Edits to a minibinder against a bacterial HU family DNA-binding protein

The starting design was an 83-residue minibinder that laid three helices against a bacterial HU family DNA-binding protein and paired its terminal strand with one of the target's.

Starting design: SERMRRAVEVLLDLGDIPAPEDPELAELIRRVRSKEDYDEADFEALVKGLAAADPILALSIFKQALEAKARENPDIDVEFHLH

Target: MSKQDLIEFLYKRQNHRGLTRKNIEDVVDTFFLHLSNMIVRRKEFSCPKFGNFQVQKRKKTKIRHPQTGEWMDVPSRKTISFYASPVLTKKVNS

Predicted structure:
Amino acid sequence: MSKQDLIEFLYKRQNHRGLTRKNIEDVVDTFFLHLSNMIVRRKEFSCPKFGNFQVQKRKKTKIRHPQTGEWMDVPSRKTISFYASPVLTKKVNS
Amino acid sequence: SERMRRAVEVLLDLGDIPAPEDPELAELIRRVRSKEDYDEADFEALVKGLAAADPILALSIFKQALEAKARENPDIDVEFHLH
């Protein structure tokens, strides 16, 4: 399901409220922002029978270029990982 | 805020959340529908409630939210382990 598919799906369910597709997009974007910020802030977030979100940070480091031998910076990164529960995996593969 | 409240109302209707089995979720839904204020703990409960009520839809929403975060932040990667 694409973001546009989600907006259209929500719009069809919300037409009795007089919300435009732009209004729905703003709702989706606001929800996306709050959800992702919560996960990053918490560093770990579990939903029973659904899955677990974890945040891991890799610190900035340096490596040598394999051809020139010069030092190269490797910037810091974060990885947000989701691990589905067996219940969710079964539903997805049913 | 009013924007967050409207977001929660739409997503509750999207989830087609039934008479809830979870009394904390039931109270959150009641508060949102009556336009009472709620805090970030209420938002967490809503997110967990959506995951319980419609897991396939919730996965699609959560995946898209994290992918959007990664697109806007080049220092962030996202991995989904569904095995």
């Amino acid at each position: 399901m694409s973001k546009q598919d989600l907006i259209e799906f929500l719009y069809k369910r919300q037409n009795h409220r007089g919300l435009t597709r732009k209004n729905i997009e703003d709702v989706v974007d606001t929800f996306f922002l709050h959800l992702s910020n919560m996960i990053v802030r918490r560093k770990e977030f579990s939903c029973p029978k659904f899955g677990n979100f974890q945040v891991q940070k890799r610190k900035k480091t340096k490596i040598r270029h394999p051809q020139t031998g010069e030092w190269m910076d490797v910037p810091s990164r974060k990885t947000i990982s989701f691990y589905a529960s067996p219940v969710l995996t079964k539903k997805v593969n049913s | 805020s009013e924007r967050m409240r409207r977001a929660v109302e739409v997503l509750l209707d999207l989830g087609d959340i039934p008479a809830p089995e979870d009394p904390e979720l039931a109270e959150l839904i009641r508060r949102v529908r009556s336009k009472e204020d709620y805090d970030e703990a209420d938002f967490e409960a809503l997110v967990k409630g959506l995951a319980a009520a419609d897991p396939i839809l919730a996965l699609s929403i959560f995946k898209q939210a994290l992918e959007a975060k990664a697109r806007e932040n080049p220092d962030i990667d996202v991995e989904f382990h569904l095995h």

The binder's third and fourth helices covered a hydrophobic face including target Phe31, Leu35, Phe45, Phe50 and Phe53, while its first helix lay near target Leu10 and Val27. All structures and binding effects here were predicted from computer models, not measured. Each variant was built on the running best, initially the starting design, and edits were carried forward only where stated.

The binder was first altered by changing valine 10 and aspartate 77 to alanine. Its predicted grip stayed about the same. Binder Ala10 gave up target Gln14, and Ala77 lost a salt bridge to target Arg77. The backbone hydrogen bonds to target Lys78 and Ile80 survived, which may explain the tolerance.

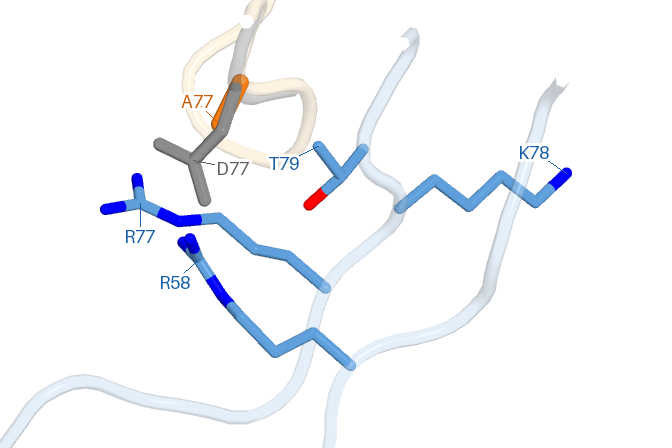
Binder aspartate 77 to alanine beside target Arg77, Lys78 and Thr79, with the old side chain gray, the new one orange and target residues blue. The close-ups each come from a single predicted structure, whose polar contacts are dashed; some don't hold up in repeat predictions, and the text doesn't count them.

The variant with leucine 50 to isoleucine and leucine 66 to alanine was classed as lowering predicted affinity. Binder position 50 had only grazed the target, but Leu66 had nestled among target Ser36, Ile39, Phe53 and Ile80. Alanine scarcely reached Ile80, so an emptied pocket was the likelier cause.

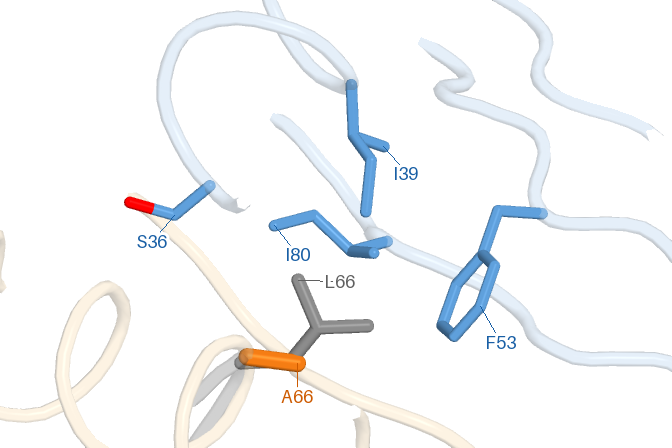
Binder leucine 66 to alanine, with target Ser36, Ile39, Phe53 and Ile80.

Relative to the running best, alanine 7 to methionine seemed to favor complex formation in the model, and it was carried forward. In the binder's first helix, Ala7 had rested on target Val27, whereas methionine found no consistent partner. The contacts did not explain the gain.

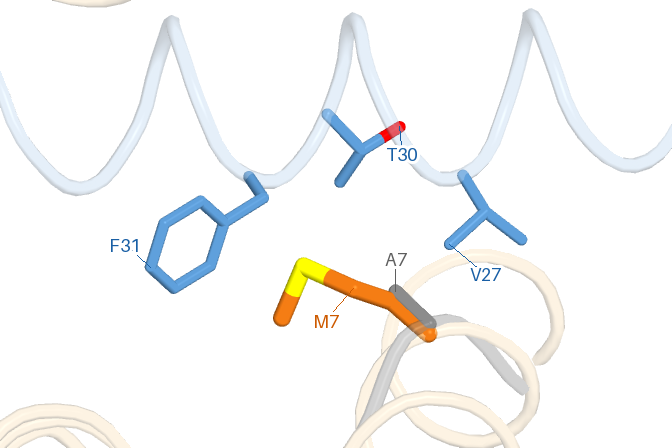
Binder alanine 7 to methionine, with target Val27, Thr30 and Phe31.

Changing glutamine 64 to glutamate left the modelled grip much as it was. This fourth-helix residue lost a hydrogen bond to the backbone of target Met1 but kept the one to Lys3. Being similar in shape, glutamate still lay against target Phe32.

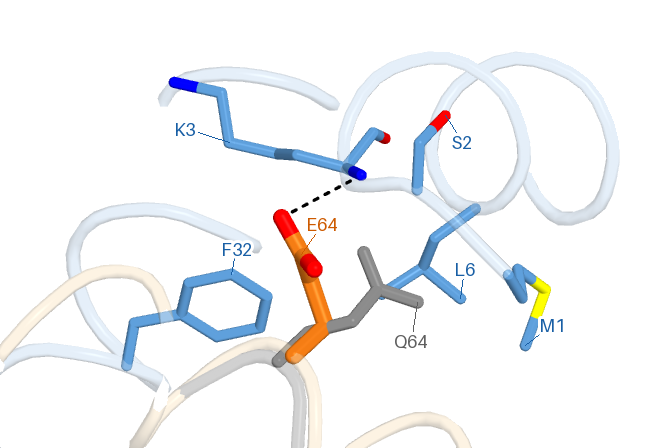
Binder glutamine 64 to glutamate, with target Met1, Ser2, Lys3 and Phe32.

Lysine 69 to tyrosine was classed as neutral for predicted affinity. Binder Lys69 had hydrogen-bonded to target Asn37, while the ring reached target Val40 and Ile80 instead. Both touched target Ser36, and the new nonpolar contact perhaps just offset the lost bond.

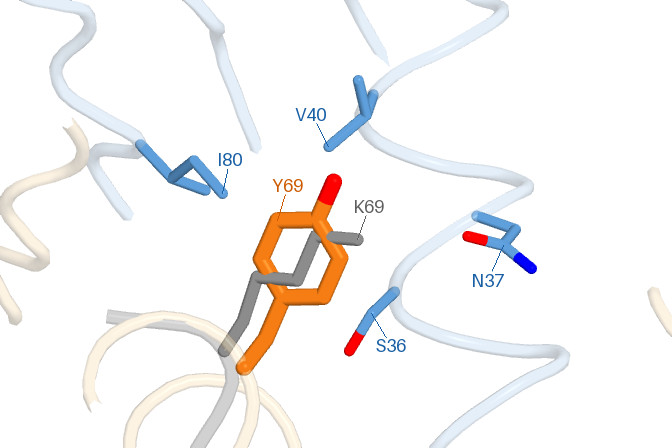
Binder lysine 69 to tyrosine, with target Ser36, Asn37, Val40 and Ile80.

Leucine 82 to isoleucine appeared to leave predicted complex formation unaffected. Near the binder's tail, the side chain moved from target Phe82 to Ala84 and Val92, apparently an even trade of hydrophobic neighbors.

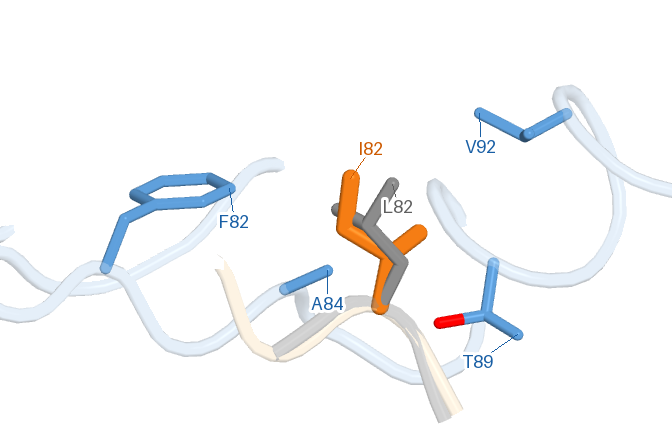
Binder leucine 82 to isoleucine, with target Phe82, Ala84 and Val92.

The binder was next altered by arginine 3 to alanine, leucine 59 to lysine, phenylalanine 62 to valine and glutamine 64 to leucine. Its predicted grip loosened. Binder Lys59 brought a charge among target Phe50, Leu88 and Val92, the smaller Val62 lost target Phe31 and Leu35, and Leu64 could not hydrogen-bond to the target's N-terminal backbone. Any of these could have contributed, while Ala3 merely brushed target Thr30.

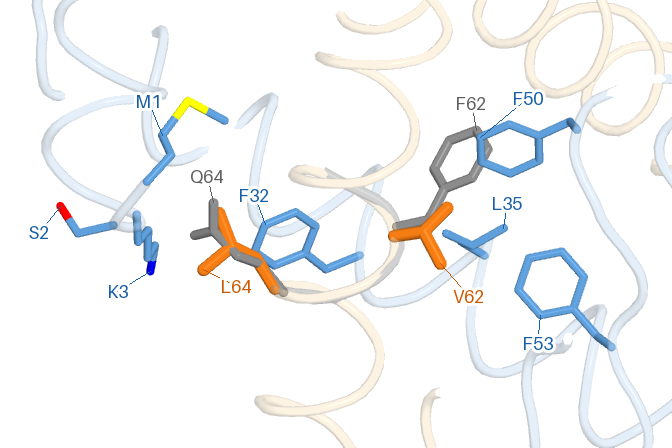
Binder glutamine 64 to leucine and phenylalanine 62 to valine, with target Lys3, Phe32, Leu35, Phe50 and Phe53.

Arginine 3 to alanine with leucine 66 to phenylalanine was classed as reducing predicted affinity. Binder Ala3 touched target Thr30, where arginine had held no lasting contact. Phe66 kept leucine's partners and added target Leu35 and Ile39. The extra packing offered no explanation for the decline.

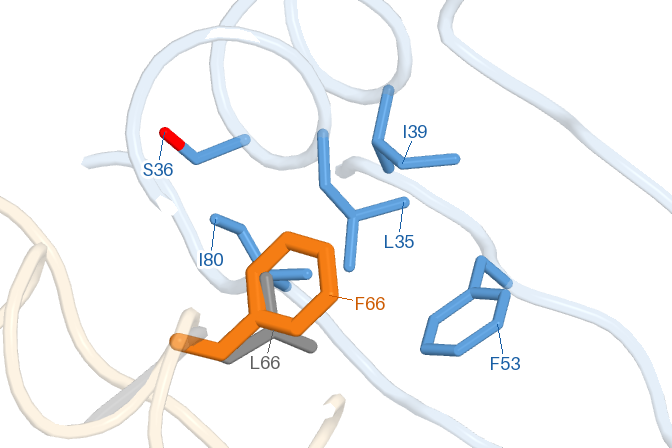
Binder leucine 66 to phenylalanine, with target Leu35, Ser36, Ile39, Phe53 and Ile80.

Together, valine 10 to alanine, glutamate 40 to aspartate, phenylalanine 62 to asparagine and alanine 68 to glycine seemed to strongly disfavor the modelled complex. Binder Asp40 kept the salt bridge to target Arg41, and positions 10 and 68 had made little contact. Asn62, however, lost target Phe31 and Phe50 and put a polar amide in a hydrophobic site. It was the main suspect, though glycine may also have weakened the fourth helix.

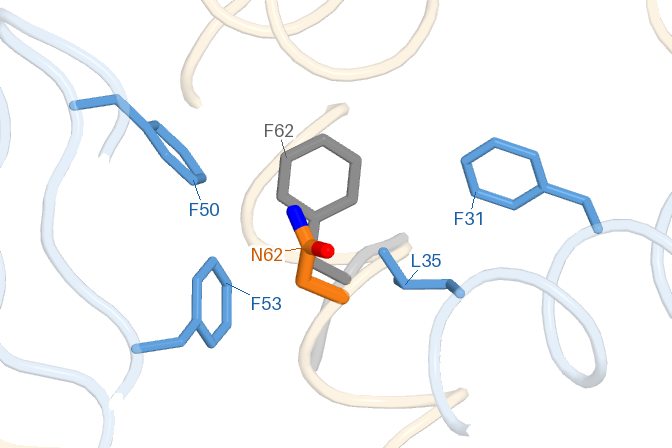
Binder phenylalanine 62 to asparagine, with target Phe31, Leu35, Phe50 and Phe53.

Changing glutamate 44 to tyrosine and lysine 69 to arginine loosened the predicted grip. In the binder's third helix, Tyr44 lay against target Met38, Arg42 and Phe45 but forfeited glutamate's salt bridge to Arg42. Since binder Arg69 kept the hydrogen bond to target Asn37 and added one to Ser36, the lost charge pair was the more plausible cause.

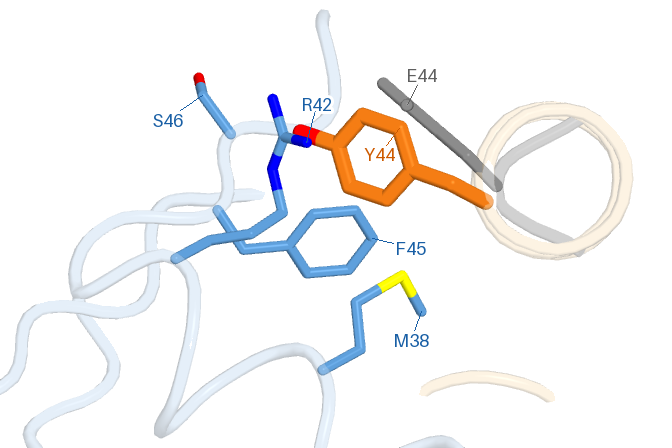
Binder glutamate 44 to tyrosine, with target Met38, Arg42 and Phe45.

Aspartate 75 to glutamate was rated neutral for predicted affinity. This binder loop residue held target Lys78 through a backbone hydrogen bond before and after, so side-chain length probably mattered little.

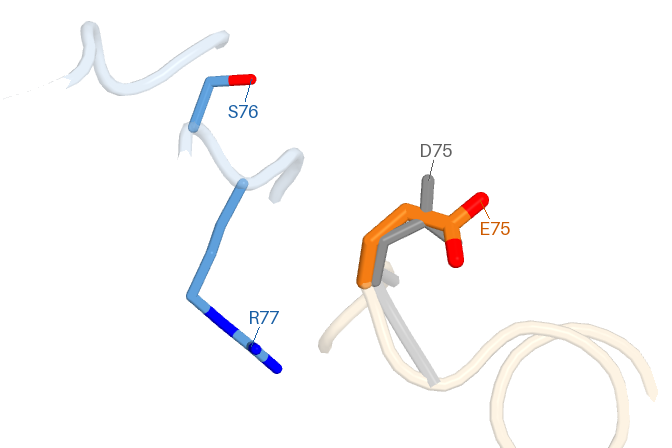
Binder aspartate 75 to glutamate, with target Ser76 and Arg77.

Relative to the running best, arginine 3 to alanine, isoleucine 17 to glutamate, leucine 66 to phenylalanine and lysine 69 to tyrosine seemed to favor the modelled complex, and all were carried forward. Binder Phe66 again added target Leu35 and Ile39, and Tyr69 reached Val40 and Ile80. Binder Ala3 made no lasting contact, and Glu17 just grazed target Arg17. The Ala3 and Phe66 pair had fared worse and Tyr69 alone had been neutral, so the gain may have come from Glu17 or from the neighboring rings working together.

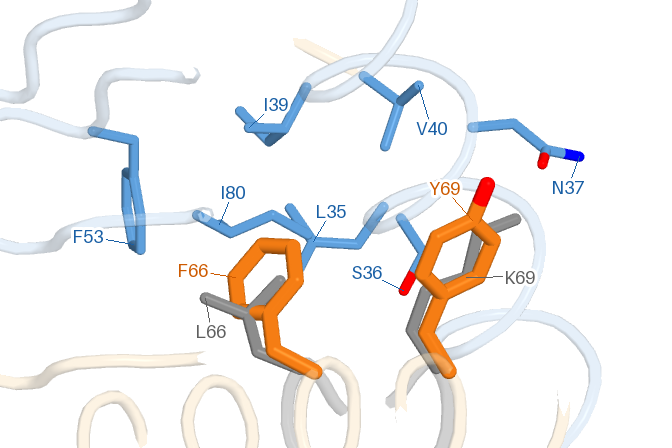
Binder leucine 66 to phenylalanine and lysine 69 to tyrosine, with target Leu35, Ser36, Ile39, Val40, Phe53 and Ile80.

The binder was then altered by proline 55 to methionine and aspartate 77 to glutamate. Its predicted grip tightened, and both edits were kept. Binder Met55 retained target Phe50 and Lys91 and, being long and flexible, also reached Lys49, Val87 and Leu88. Binder Glu77 preserved the salt bridge to target Arg77 and added a hydrogen bond to Thr79. Either could have helped.

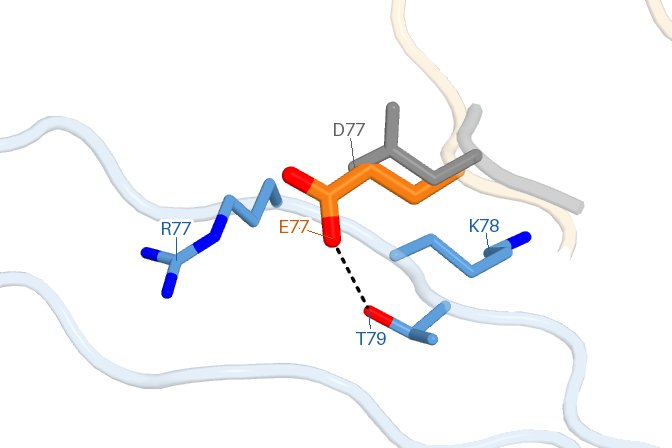
Binder aspartate 77 to glutamate, with target Arg77, Lys78 and Thr79.

Isoleucine 56 to valine was classed as sharply reducing predicted affinity. In the binder's fourth helix, Ile56 had only skimmed target Leu88, Lys91 and Val92, and valine rested on Lys91 alone. Contacts along the binder's first helix shifted too, but the local change hardly explained so large a loss.

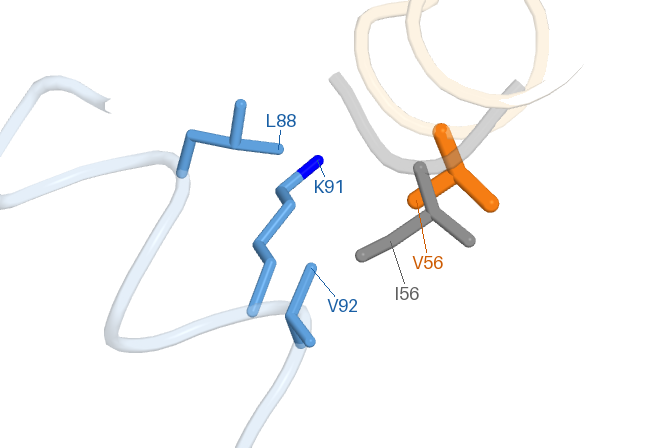
Binder isoleucine 56 to valine, with target Leu88, Lys91 and Val92.

Glutamate 9 to aspartate with aspartate 13 to asparagine appeared to strongly disfavor the modelled complex. Binder Asp13 had formed a salt bridge with target Arg13 and hydrogen bonds with Asn15 and His16, all of which the uncharged asparagine lost. Binder position 9 moved from target Asn15 to Arg17. The broken polar network probably mattered, although neither edit was tested alone.

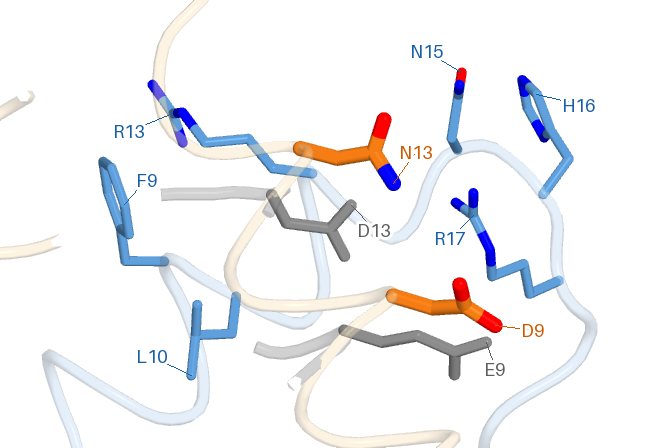
Binder aspartate 13 to asparagine and glutamate 9 to aspartate, with target Arg13, Asn15, His16 and Arg17.

Changing valine 10 to isoleucine, methionine 55 to proline, glutamate 77 to aspartate and histidine 83 to serine loosened the predicted grip. Binder Ile10 traded target Phe31 for Leu19, Ile24 and Val27, and position 83 stayed peripheral. The reversions at binder positions 55 and 77 surrendered target Lys49, Val87, Leu88 and the Thr79 hydrogen bond, consistent with that pair having been useful.

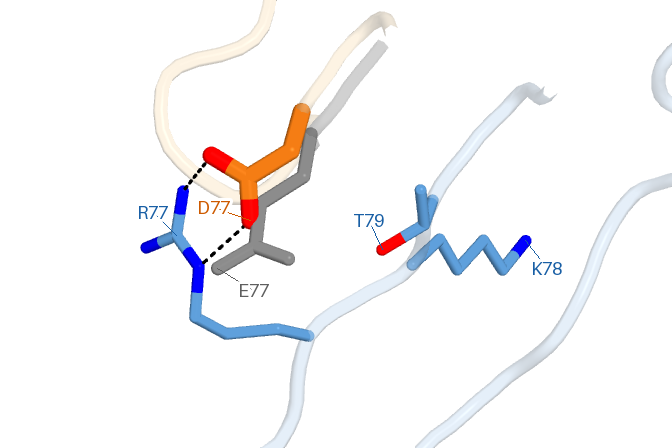
Binder glutamate 77 to aspartate, with target Arg77, Lys78 and Thr79.

Lysine 48 to serine was classed as greatly lowering predicted affinity. From the binder's third helix, Lys48 had stretched across target Phe45 and Cys47 and hydrogen-bonded to the backbone of Ser46. Serine kept only Cys47, suggesting that the site needed a long side chain with a polar tip.

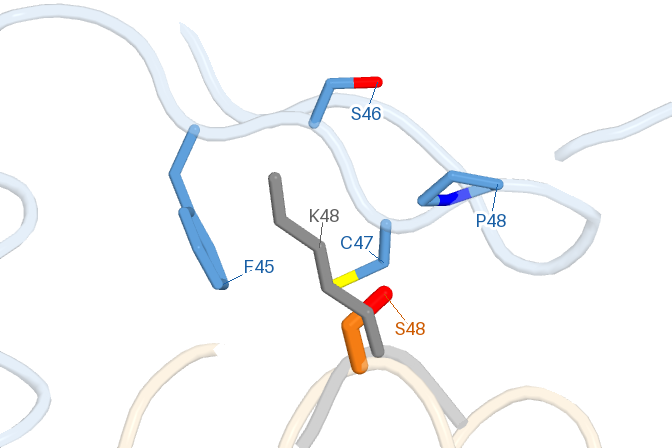
Binder lysine 48 to serine, with target Phe45, Ser46 and Cys47.

Relative to the running best, glutamate 24 to leucine, alanine 51 to valine, tyrosine 69 to leucine and glutamate 79 to glutamine seemed to disfavor the modelled complex. Binder Leu24 lost a salt bridge to target Lys49, and Leu69 let go of target Asn37, Val40 and Ile80. Binder Val51 and Gln79 kept their predecessors' contacts, pointing tentatively to positions 24 and 69.

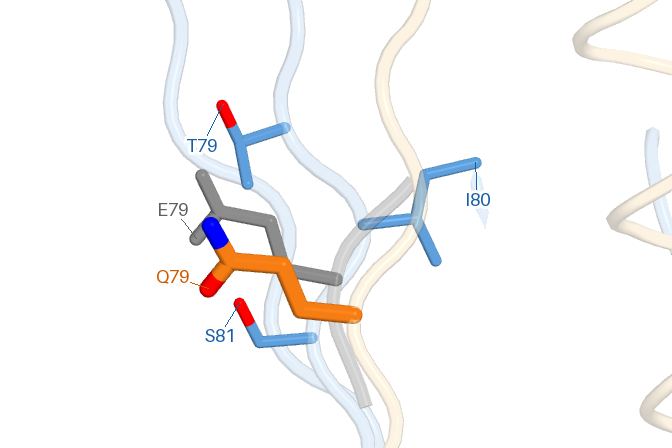
Binder glutamate 79 to glutamine, with target Thr79, Ile80 and Ser81.

The best design overall carried Ala3, Met7, Glu17, Met55, Phe66, Tyr69 and Glu77. It was predicted to bind far better than the start, with a confidently modelled interface in which binder Met7 lay against target Thr30, Phe31 and His34.

Final design: SEAMRRMVEVLLDLGDEPAPEDPELAELIRRVRSKEDYDEADFEALVKGLAAADMILALSIFKQAFEAYARENPDIEVEFHLH

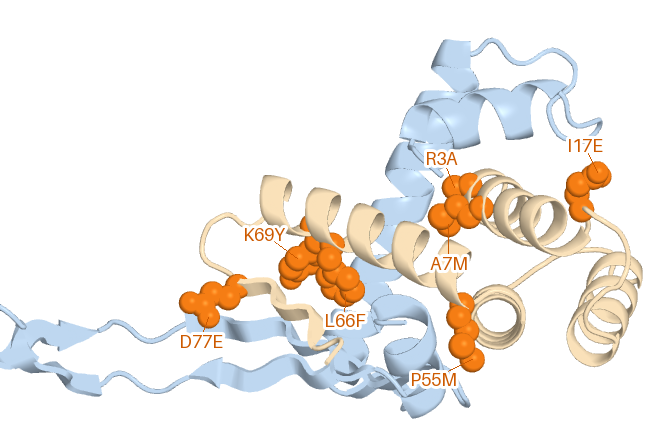
The whole final complex, with the target pale blue, the binder pale orange and side chains differing from the start as orange spheres.

Against this target, the predictions favored a hydrophobic core with polar anchors around it. The clearest evidence came from single edits, which supported methionine at binder position 7, isoleucine at 56 and the long lysine at 48. Combined edits pointed to phenylalanine at binder position 62, against target Leu35, Phe50 and Phe53, and to a large nonpolar residue at 66, with phenylalanine favored only alongside Tyr69 and Glu17. They also suggested methionine at 55, reaching toward target Val87 and Leu88.

Around the rim, the better-predicted designs kept acids at binder positions 13, 24, 44 and 77, facing target Arg13, Lys49, Arg42 and Arg77, and retained the backbone pairing with the target's strand. Conservative edits at binder positions 64, 75 and 82 were tolerated. The predictions argued against shortening binder Lys48 or Ile56 and, less directly, against shrinking core side chains, burying polar groups at 59 or 62, or removing the acids at 13, 24 and 44.